The target, UPF0225 protein ACH61_02400, poses a problem of mixed chemistry. Its site combines aromatic and aliphatic side chains, a loop rich in aspartate, and a turn of small residues. A binder has to cover oily surface without stripping water from polar groups that then find no partner.

Target sequence: MHTRAPPRSAGRSRSACHTERMHPADSCPCGSRRHYADCCRPAHLGEEPSPTAERLMRSRFSANVLGSAPYLLASWHPSTRPSRIDLDDDVRWRRLQIVDTVGGGEGDEEGLVEFRASYHSPAGAGLVHERSRFVRETGRWLYLDGEMLGDGS

The starting design, a 66-residue minibinder: QMVFTKEQLEQILELFRQLLALGPNPSRMMVFFHYVERARNAKDDKEFEEIIEELRRYVERKKAKQ

Predicted structure:
């Protein structure tokens, strides 16, 4: 009979609880109108790399909503990656709108994704408007960094 | 938008220093600057003071979670 190797932490082996927290048939948090199971979940589980910079951006937004620091770090380019991410629940992300993309397609090596993301926080409802840079290395899109775009106010 | 007096700016800067002392955290910085923008849009000193008091309570909550 097949026997499992070393035991995992009891709390860490609750991967099924994370998938139960986000039902596969739920709408994806990224706002694509697809089910999570068919949108960002394959990327979050490491089953499929994001095919475009936009898809990576969407998967990172969903990871922020779901609180997955490991995914955010794993999808971050090593040259700009922070040593850790402190996901505080002060900011609750609500909606993502992809405004524009430059490059970032399946055949590209670099891409820019401009987006707006709404959120709630103790300070009130707010909006982030950013243009993020992405690069593809070893067949994977990775987040490099971003530039905040002011709205003139 | 208000032009902050020297005293108002010092209040804001002190709260900024207190928040930074807890370590880098982009979300907390977003919240801090959102409060500052609200304060800049305050219609008078009374509203400014109310907003800064909200910010002070926010900073105290973050300090308490240390």
């Amino acid at each position: 009979m097949h026997t499992r190797a070393p035991p995992r932490s009891a709390g860490r082996s609750r991967s099924a609880c994370h998938t139960e927290r986000m039902h596969p048939a739920d709408s994806c948090p990224c706002g694509s109108r697809r089910h999570y199971a068919d949108c960002c979940r394959p990327a979050h589980l490491g089953e499929e790399p994001s095919p475009t910079a936009e898809r990576l951006m969407r998967s990172r937004f969903s990871a922020n909503v779901l609180g997955s620091a490991p995914y955010l770090l794993a999808s971050w380019h090593p040259s700009t990656r922070p040593s850790r991410i402190d996901l505080d629940d002060d900011v609750r992300w609500r909606r993502l709108q992809i405004v524009d993309t430059v490059g970032g397609g399946e055949g590209d090596e670099e891409g820019l994704v401009e987006f707006r993301a709404s959120y709630h926080s103790p300070a009130g409802a707010g909006l982030v408007h950013e243009r993020s840079r992405f690069v593809r290395e070893t067949g994977r899109w990775l987040y490099l960094d971003g530039e905040m775009l002011g709205d003139g106010s | 938008q208000m032009v902050f007096t020297k005293e108002q700016l010092e209040q804001i800067l002190e709260l900024f220093r207190q928040l930074l002392a807890l370590g880098p955290n982009p979300s907390r910085m977003m919240v801090f600057f959102h409060y500052v923008e609200r304060a800049r849009n305050a219609k008078d000193d009374k509203e400014f003071e109310e907003i800064i008091e909200e910010l002070r309570r926010y900073v105290e909550r973050k300090k308490a979670k240390q």

Every structure and outcome here is computed rather than measured. Each mutant is made from, and compared with, the best design so far, called the template. Substitutions are always in the binder.

## Mutant 1

Would Asn25→Asp + Val31→Asp + Lys65→Leu leave predicted binding unaffected?

Prediction: No, it drops sharply. In the template, binder Asn25 hydrogen-bonds to target Asp86, Val31 rests against target Pro122, and Lys65 grazes target Asp88. The mutant cannot be placed reliably. Extra negative charge near an acidic loop is a plausible cause, though no single substitution can be blamed.

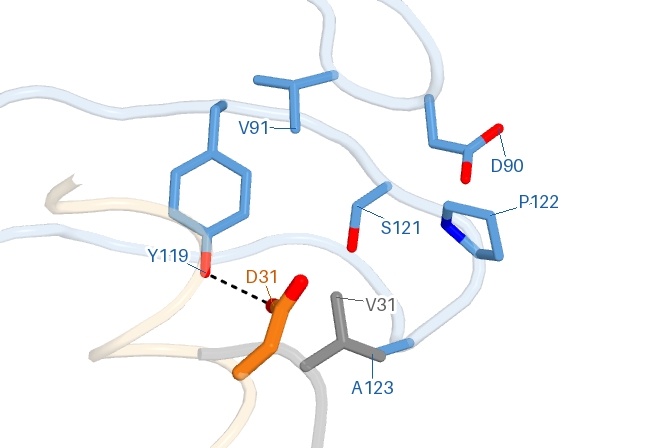
Val31→Asp near target Asp90, Val91 and Pro122, with the old side chain gray, the new one orange and target residues blue. Dashes in these pictures mark polar contacts in a single prediction; the description keeps to bonds found in a majority of the models.

## Mutant 2

Is Tyr35→Phe enhancing, neutral or detrimental for modelled affinity?

Prediction: Neutral. The ring still lies against target Pro122 and Ala123 but loses its hydrogen bond to the Pro122 backbone, while binder Tyr58 lets go of target Asp90. The hydroxyl at position 35 seems dispensable. The template stays.

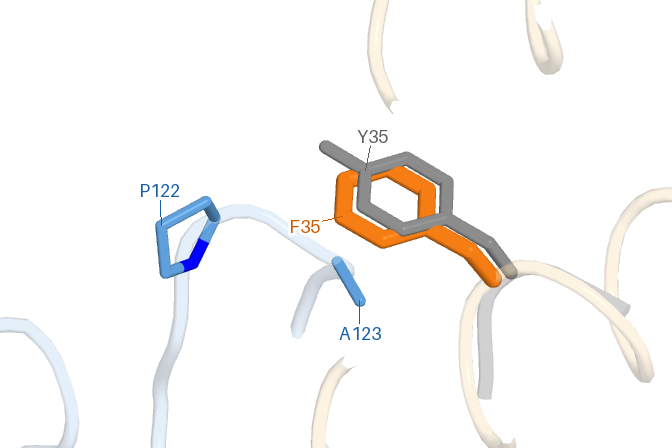
Tyr35→Phe beside target Pro122 and Ala123.

## Mutant 3

Where does Ser27→Tyr land relative to the template?

Prediction: Above it, becoming the new template. Serine only brushes target Val91, whereas tyrosine reaches target Asn64, Leu87, Asp88 and Trp93 and hydrogen-bonds to Asn64. Binder Lys65 also gains a salt bridge to target Asp89. Filling this space apparently outweighs losses elsewhere, including the hydrogen bond from binder His34 to target Tyr119.

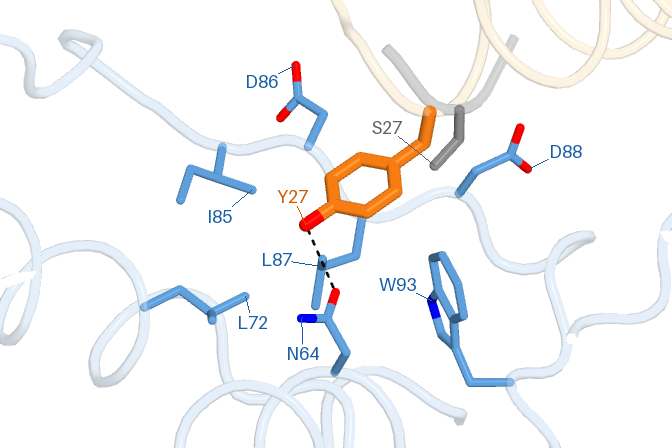
Ser27→Tyr among target Asn64, Leu87, Asp88 and Trp93.

## Mutant 4

Is binding expected to stay the same with Tyr35→Gln + Arg61→Ile + Lys65→Glu?

Prediction: No, it falls steeply. Binder Gln35 loses the ring's contact with target Pro122. The salt bridges from positions 61 and 65 to target Asp90 and Asp89 vanish, Glu65 sits near both acids, and the binder shifts. Repulsion and lost packing probably both contribute.

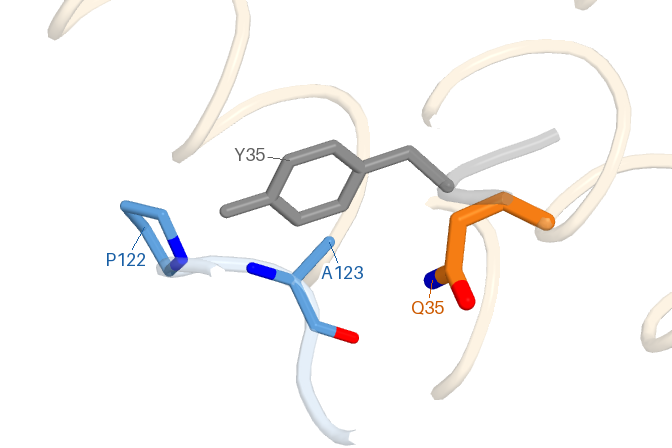
Tyr35→Gln beside target Pro122 and Ala123.

## Mutant 5

Does Ile52→His raise, preserve or lower computed affinity?

Prediction: It roughly preserves it, and the template stays. Neither side chain at this position in helix 3 makes lasting contact with the target, which likely explains the indifference.

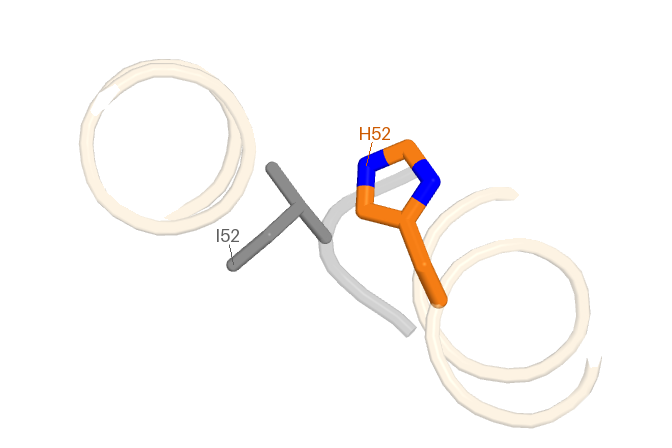
Ile52→His, with no target residue close enough to draw.

## Mutant 6

How does Met30→Leu + Tyr35→Phe + Arg38→Lys compare with the template?

Prediction: It ranks higher, and all three carry forward. In helix 2, Leu30 keeps methionine's contacts with target Trp93 and Tyr119 and trades Val91 for Val128. Phe35 still covers target Pro122 and Ala123, and Lys38 keeps the hydrogen bond to the Ala123 backbone while adding packing. Binder His34 gains hydrogen bonds to target Tyr119 and Ser121. The helix may sit more snugly, but the credit belongs to the set.

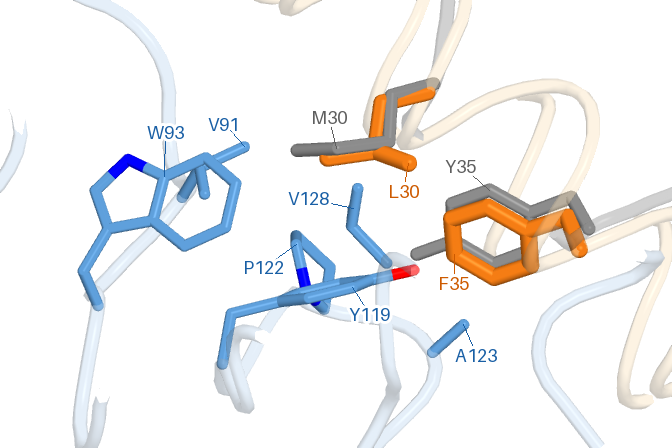
Met30→Leu + Tyr35→Phe with target Trp93, Tyr119, Pro122 and Val128.

## Mutant 7

Would Tyr27→Phe leave modelled binding as it is?

Prediction: No, it weakens. Tyrosine hydrogen-bonds to target Asn64 and touches Ile85, Leu87 and Trp93; phenylalanine retains only Leu87. In this pose, the hydroxyl appears to help hold the ring in place.

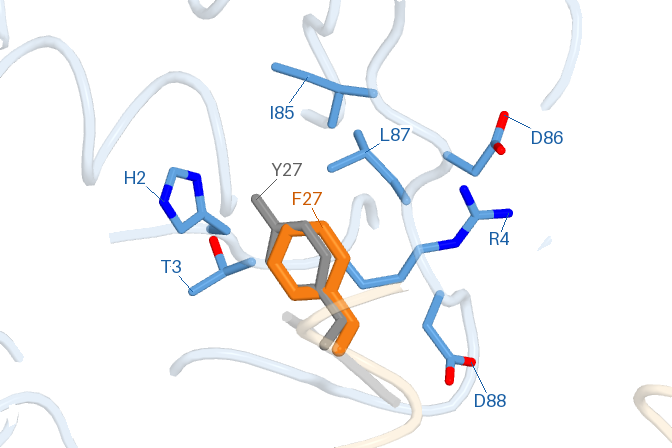
Tyr27→Phe near target Ile85, Asp86 and Leu87.

## Mutant 8

Is Arg61→Lys helpful, neutral or harmful for predicted affinity?

Prediction: Neutral, so arginine stays. Both side chains form a salt bridge from helix 3 to target Asp90, suggesting that either positive group serves.

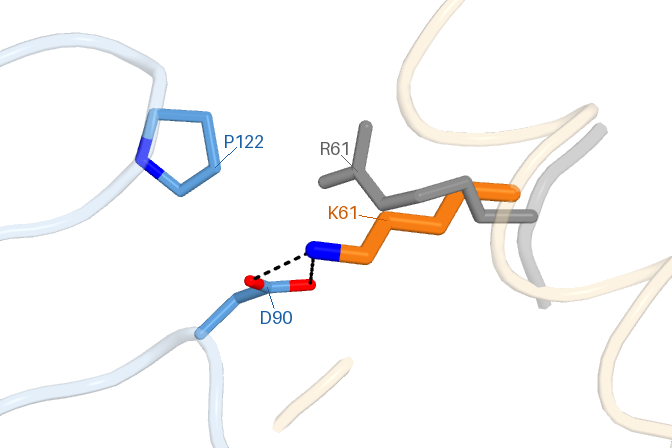
Arg61→Lys with target Asp90 and Pro122.

## Mutant 9

Where does Asn25→Phe + Tyr27→Trp + Arg61→Leu rank against the template?

Prediction: Far below it. Binder Trp27 keeps the hydrogen bond to target Asn64 and packs broadly. However, Phe25 gives up a hydrogen bond to the backbone of target Asp86, and Leu61 loses the salt bridge to target Asp90. Greasy groups may be poor replacements for polar partners along this acidic loop.

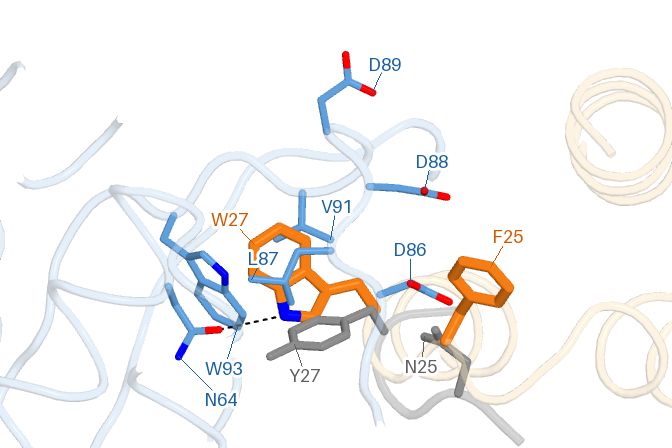
Asn25→Phe + Tyr27→Trp near target Asn64, Asp86 and Trp93.

## Mutant 10

Is computed binding unaffected by Tyr27→Arg + His34→Gln + Glu54→Phe?

Prediction: No, it drops a long way. Binder Arg27 finds backbone hydrogen bonds but loses target Ile85 and Trp93. Gln34 still bonds to target Ser121, though no longer to Tyr119, and position 54 loses its faint contact with target Pro122. Removing two well-seated rings may be the cost, but their effects cannot be separated.

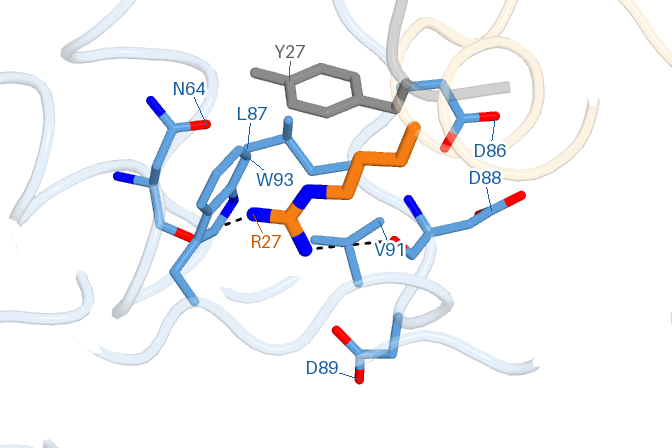
Tyr27→Arg among target Asn64, Leu87, Asp88 and Val91.

## Mutant 11

Is Leu30→Ile + Val31→Glu + Phe35→Trp enhancing, neutral or detrimental for expected affinity?

Prediction: Detrimental. Binder Ile30 loses target Trp93, while Trp35 reaches only the residues that phenylalanine already covers. Glu31 turns a packing contact with target Ser121 into a hydrogen bond, but puts a charged side chain against target Val91. Either that charge or the altered branching at position 30 could be responsible.

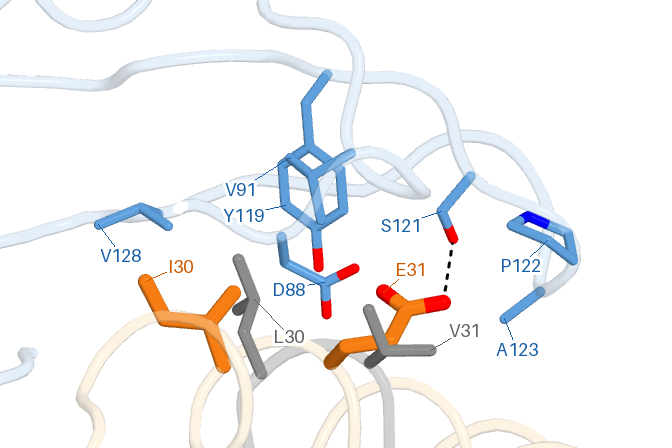
Leu30→Ile + Val31→Glu with target Val91, Tyr119, Ser121 and Val128.

## Mutant 12

Where does Leu30→Ser stand relative to the template?

Prediction: Far below it. Leucine nestles against target Trp93, Tyr119 and Val128; with serine, no dependable pose emerges. A small polar side chain presumably cannot cover this hydrophobic patch, which points to position 30 as an anchor.

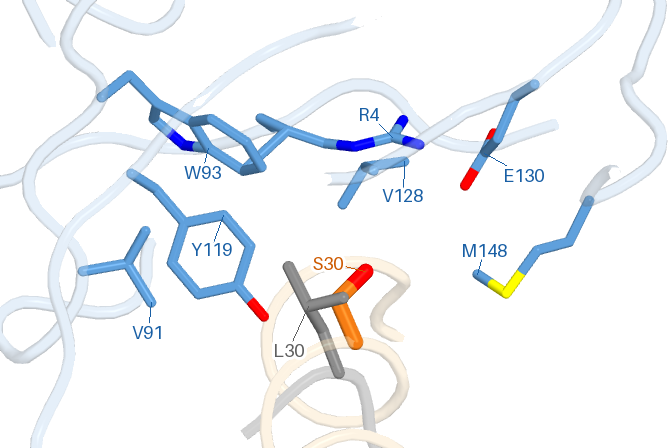
Leu30→Ser facing target Trp93, Tyr119 and Val128.

## Mutant 13

Would Arg28→Glu leave predicted binding unchanged?

Prediction: No, it rises, and this mutant becomes the template. The local contacts do not explain why: arginine has no stable partner, and glutamate lies near the like-charged target Asp90. The binder does shift, bringing Asn25 onto target Pro82 and both Pro26 and Tyr27 onto target Trp76. That new packing may repay the lost hydrogen bonds to target Asn64 and Asp86.

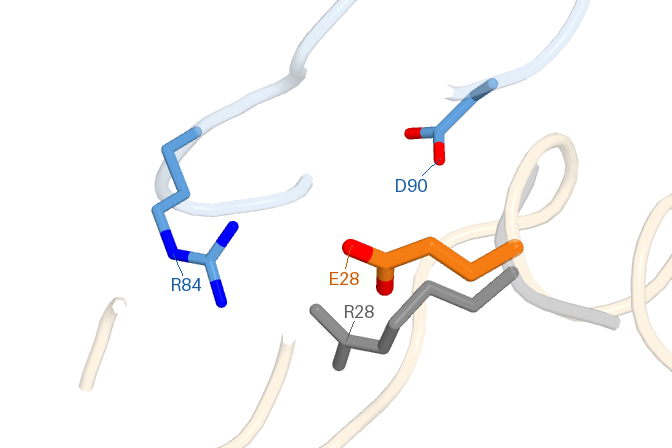
Arg28→Glu near target Arg84 and Asp90, with the old binder laid onto the new pose.

## Mutant 14

Does Lys65→His strengthen, preserve or weaken modelled affinity?

Prediction: It weakens it greatly. In the template, binder Lys65 now forms a salt bridge with target Asp86. Histidine is shorter and mostly uncharged, so it probably cannot maintain that link, and the mutant has no reliable placement.

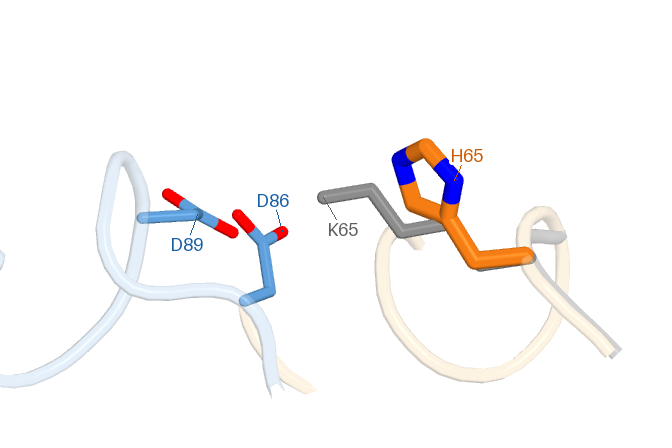
Lys65→His near target Asp86 and Asp89, with the mutant laid onto the template's pose.

## Mutant 15

Where does Pro26→Val + Tyr27→Phe + Leu30→Asn land against the template?

Prediction: Far below it. The binder adopts a different pose, with positions 26 and 27 leaving target Trp76. Asn30 only skims the surface, while Phe27 takes over leucine's former partners, target Val91, Trp93 and Tyr119. This fits a need for a hydrophobic residue at position 30, though the other substitutions may contribute.

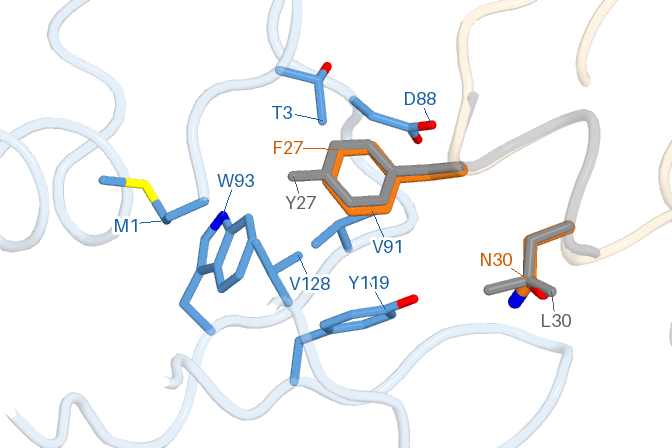
Tyr27→Phe + Leu30→Asn with target Val91, Trp93 and Tyr119, the old binder laid onto the new pose.

## Mutant 16

Is computed binding indifferent to Glu28→Tyr + His34→Asn + Arg61→Tyr?

Prediction: No, it falls sharply. Binder Tyr28 gains a hydrogen bond to target Asp86, but Asn34 loses histidine's bond to target Tyr119, and Tyr61 forfeits a salt bridge to target Asp89. The binder also slides off target Trp76. Together, these losses plausibly outweigh the gains.

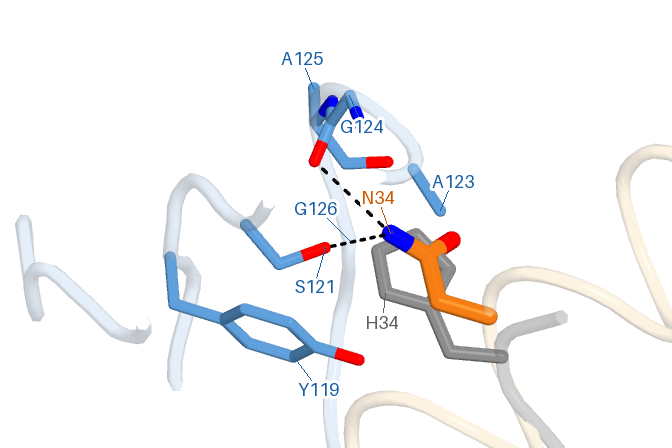
His34→Asn beside target Tyr119, Ser121, Ala123 and Gly124.

## What this target wants

The best design is mutant 13, predicted to be far better than the start. It carries Ser27→Tyr + Arg28→Glu + Met30→Leu + Tyr35→Phe + Arg38→Lys.

Final sequence: QMVFTKEQLEQILELFRQLLALGPNPYEMLVFFHFVEKARNAKDDKEFEEIIEELRRYVERKKAKQ

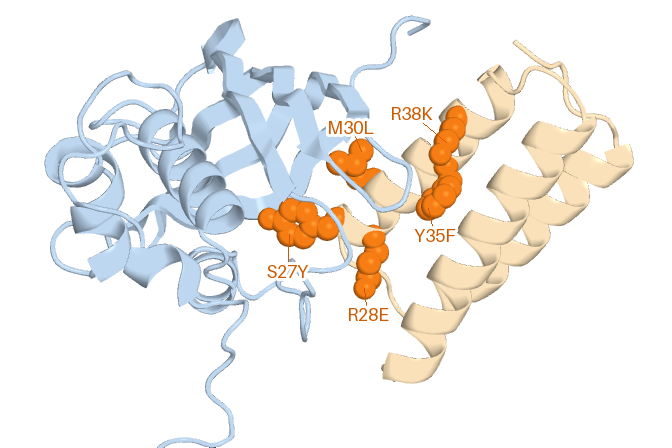
The final complex, with the target pale blue, the binder pale orange and side chains that differ from the start as orange spheres.

The predictions favor a hydrophobic center on binder helix 2: Leu30 against target Val91, Trp93, Tyr119 and Met148, and Tyr27 against target Trp76, Ile85 and Val91. Further along, they favor an aromatic ring at position 35 over target Pro122, with the hydroxyl optional. Binder His34 hydrogen-bonds to target Tyr119 and Ser121, and Lys38 to the backbone of target Ala123, though neither is tested alone.

On helix 3, they favor positive side chains facing the target's aspartates: Arg61, the untested Lys62, and most clearly Lys65. Charge is no blanket rule, since binder Glu28 helps, perhaps by changing the pose. The changes to avoid are a polar residue at position 30, removal of the tyrosine at 27, and loss of positive charge at 65 and probably 61.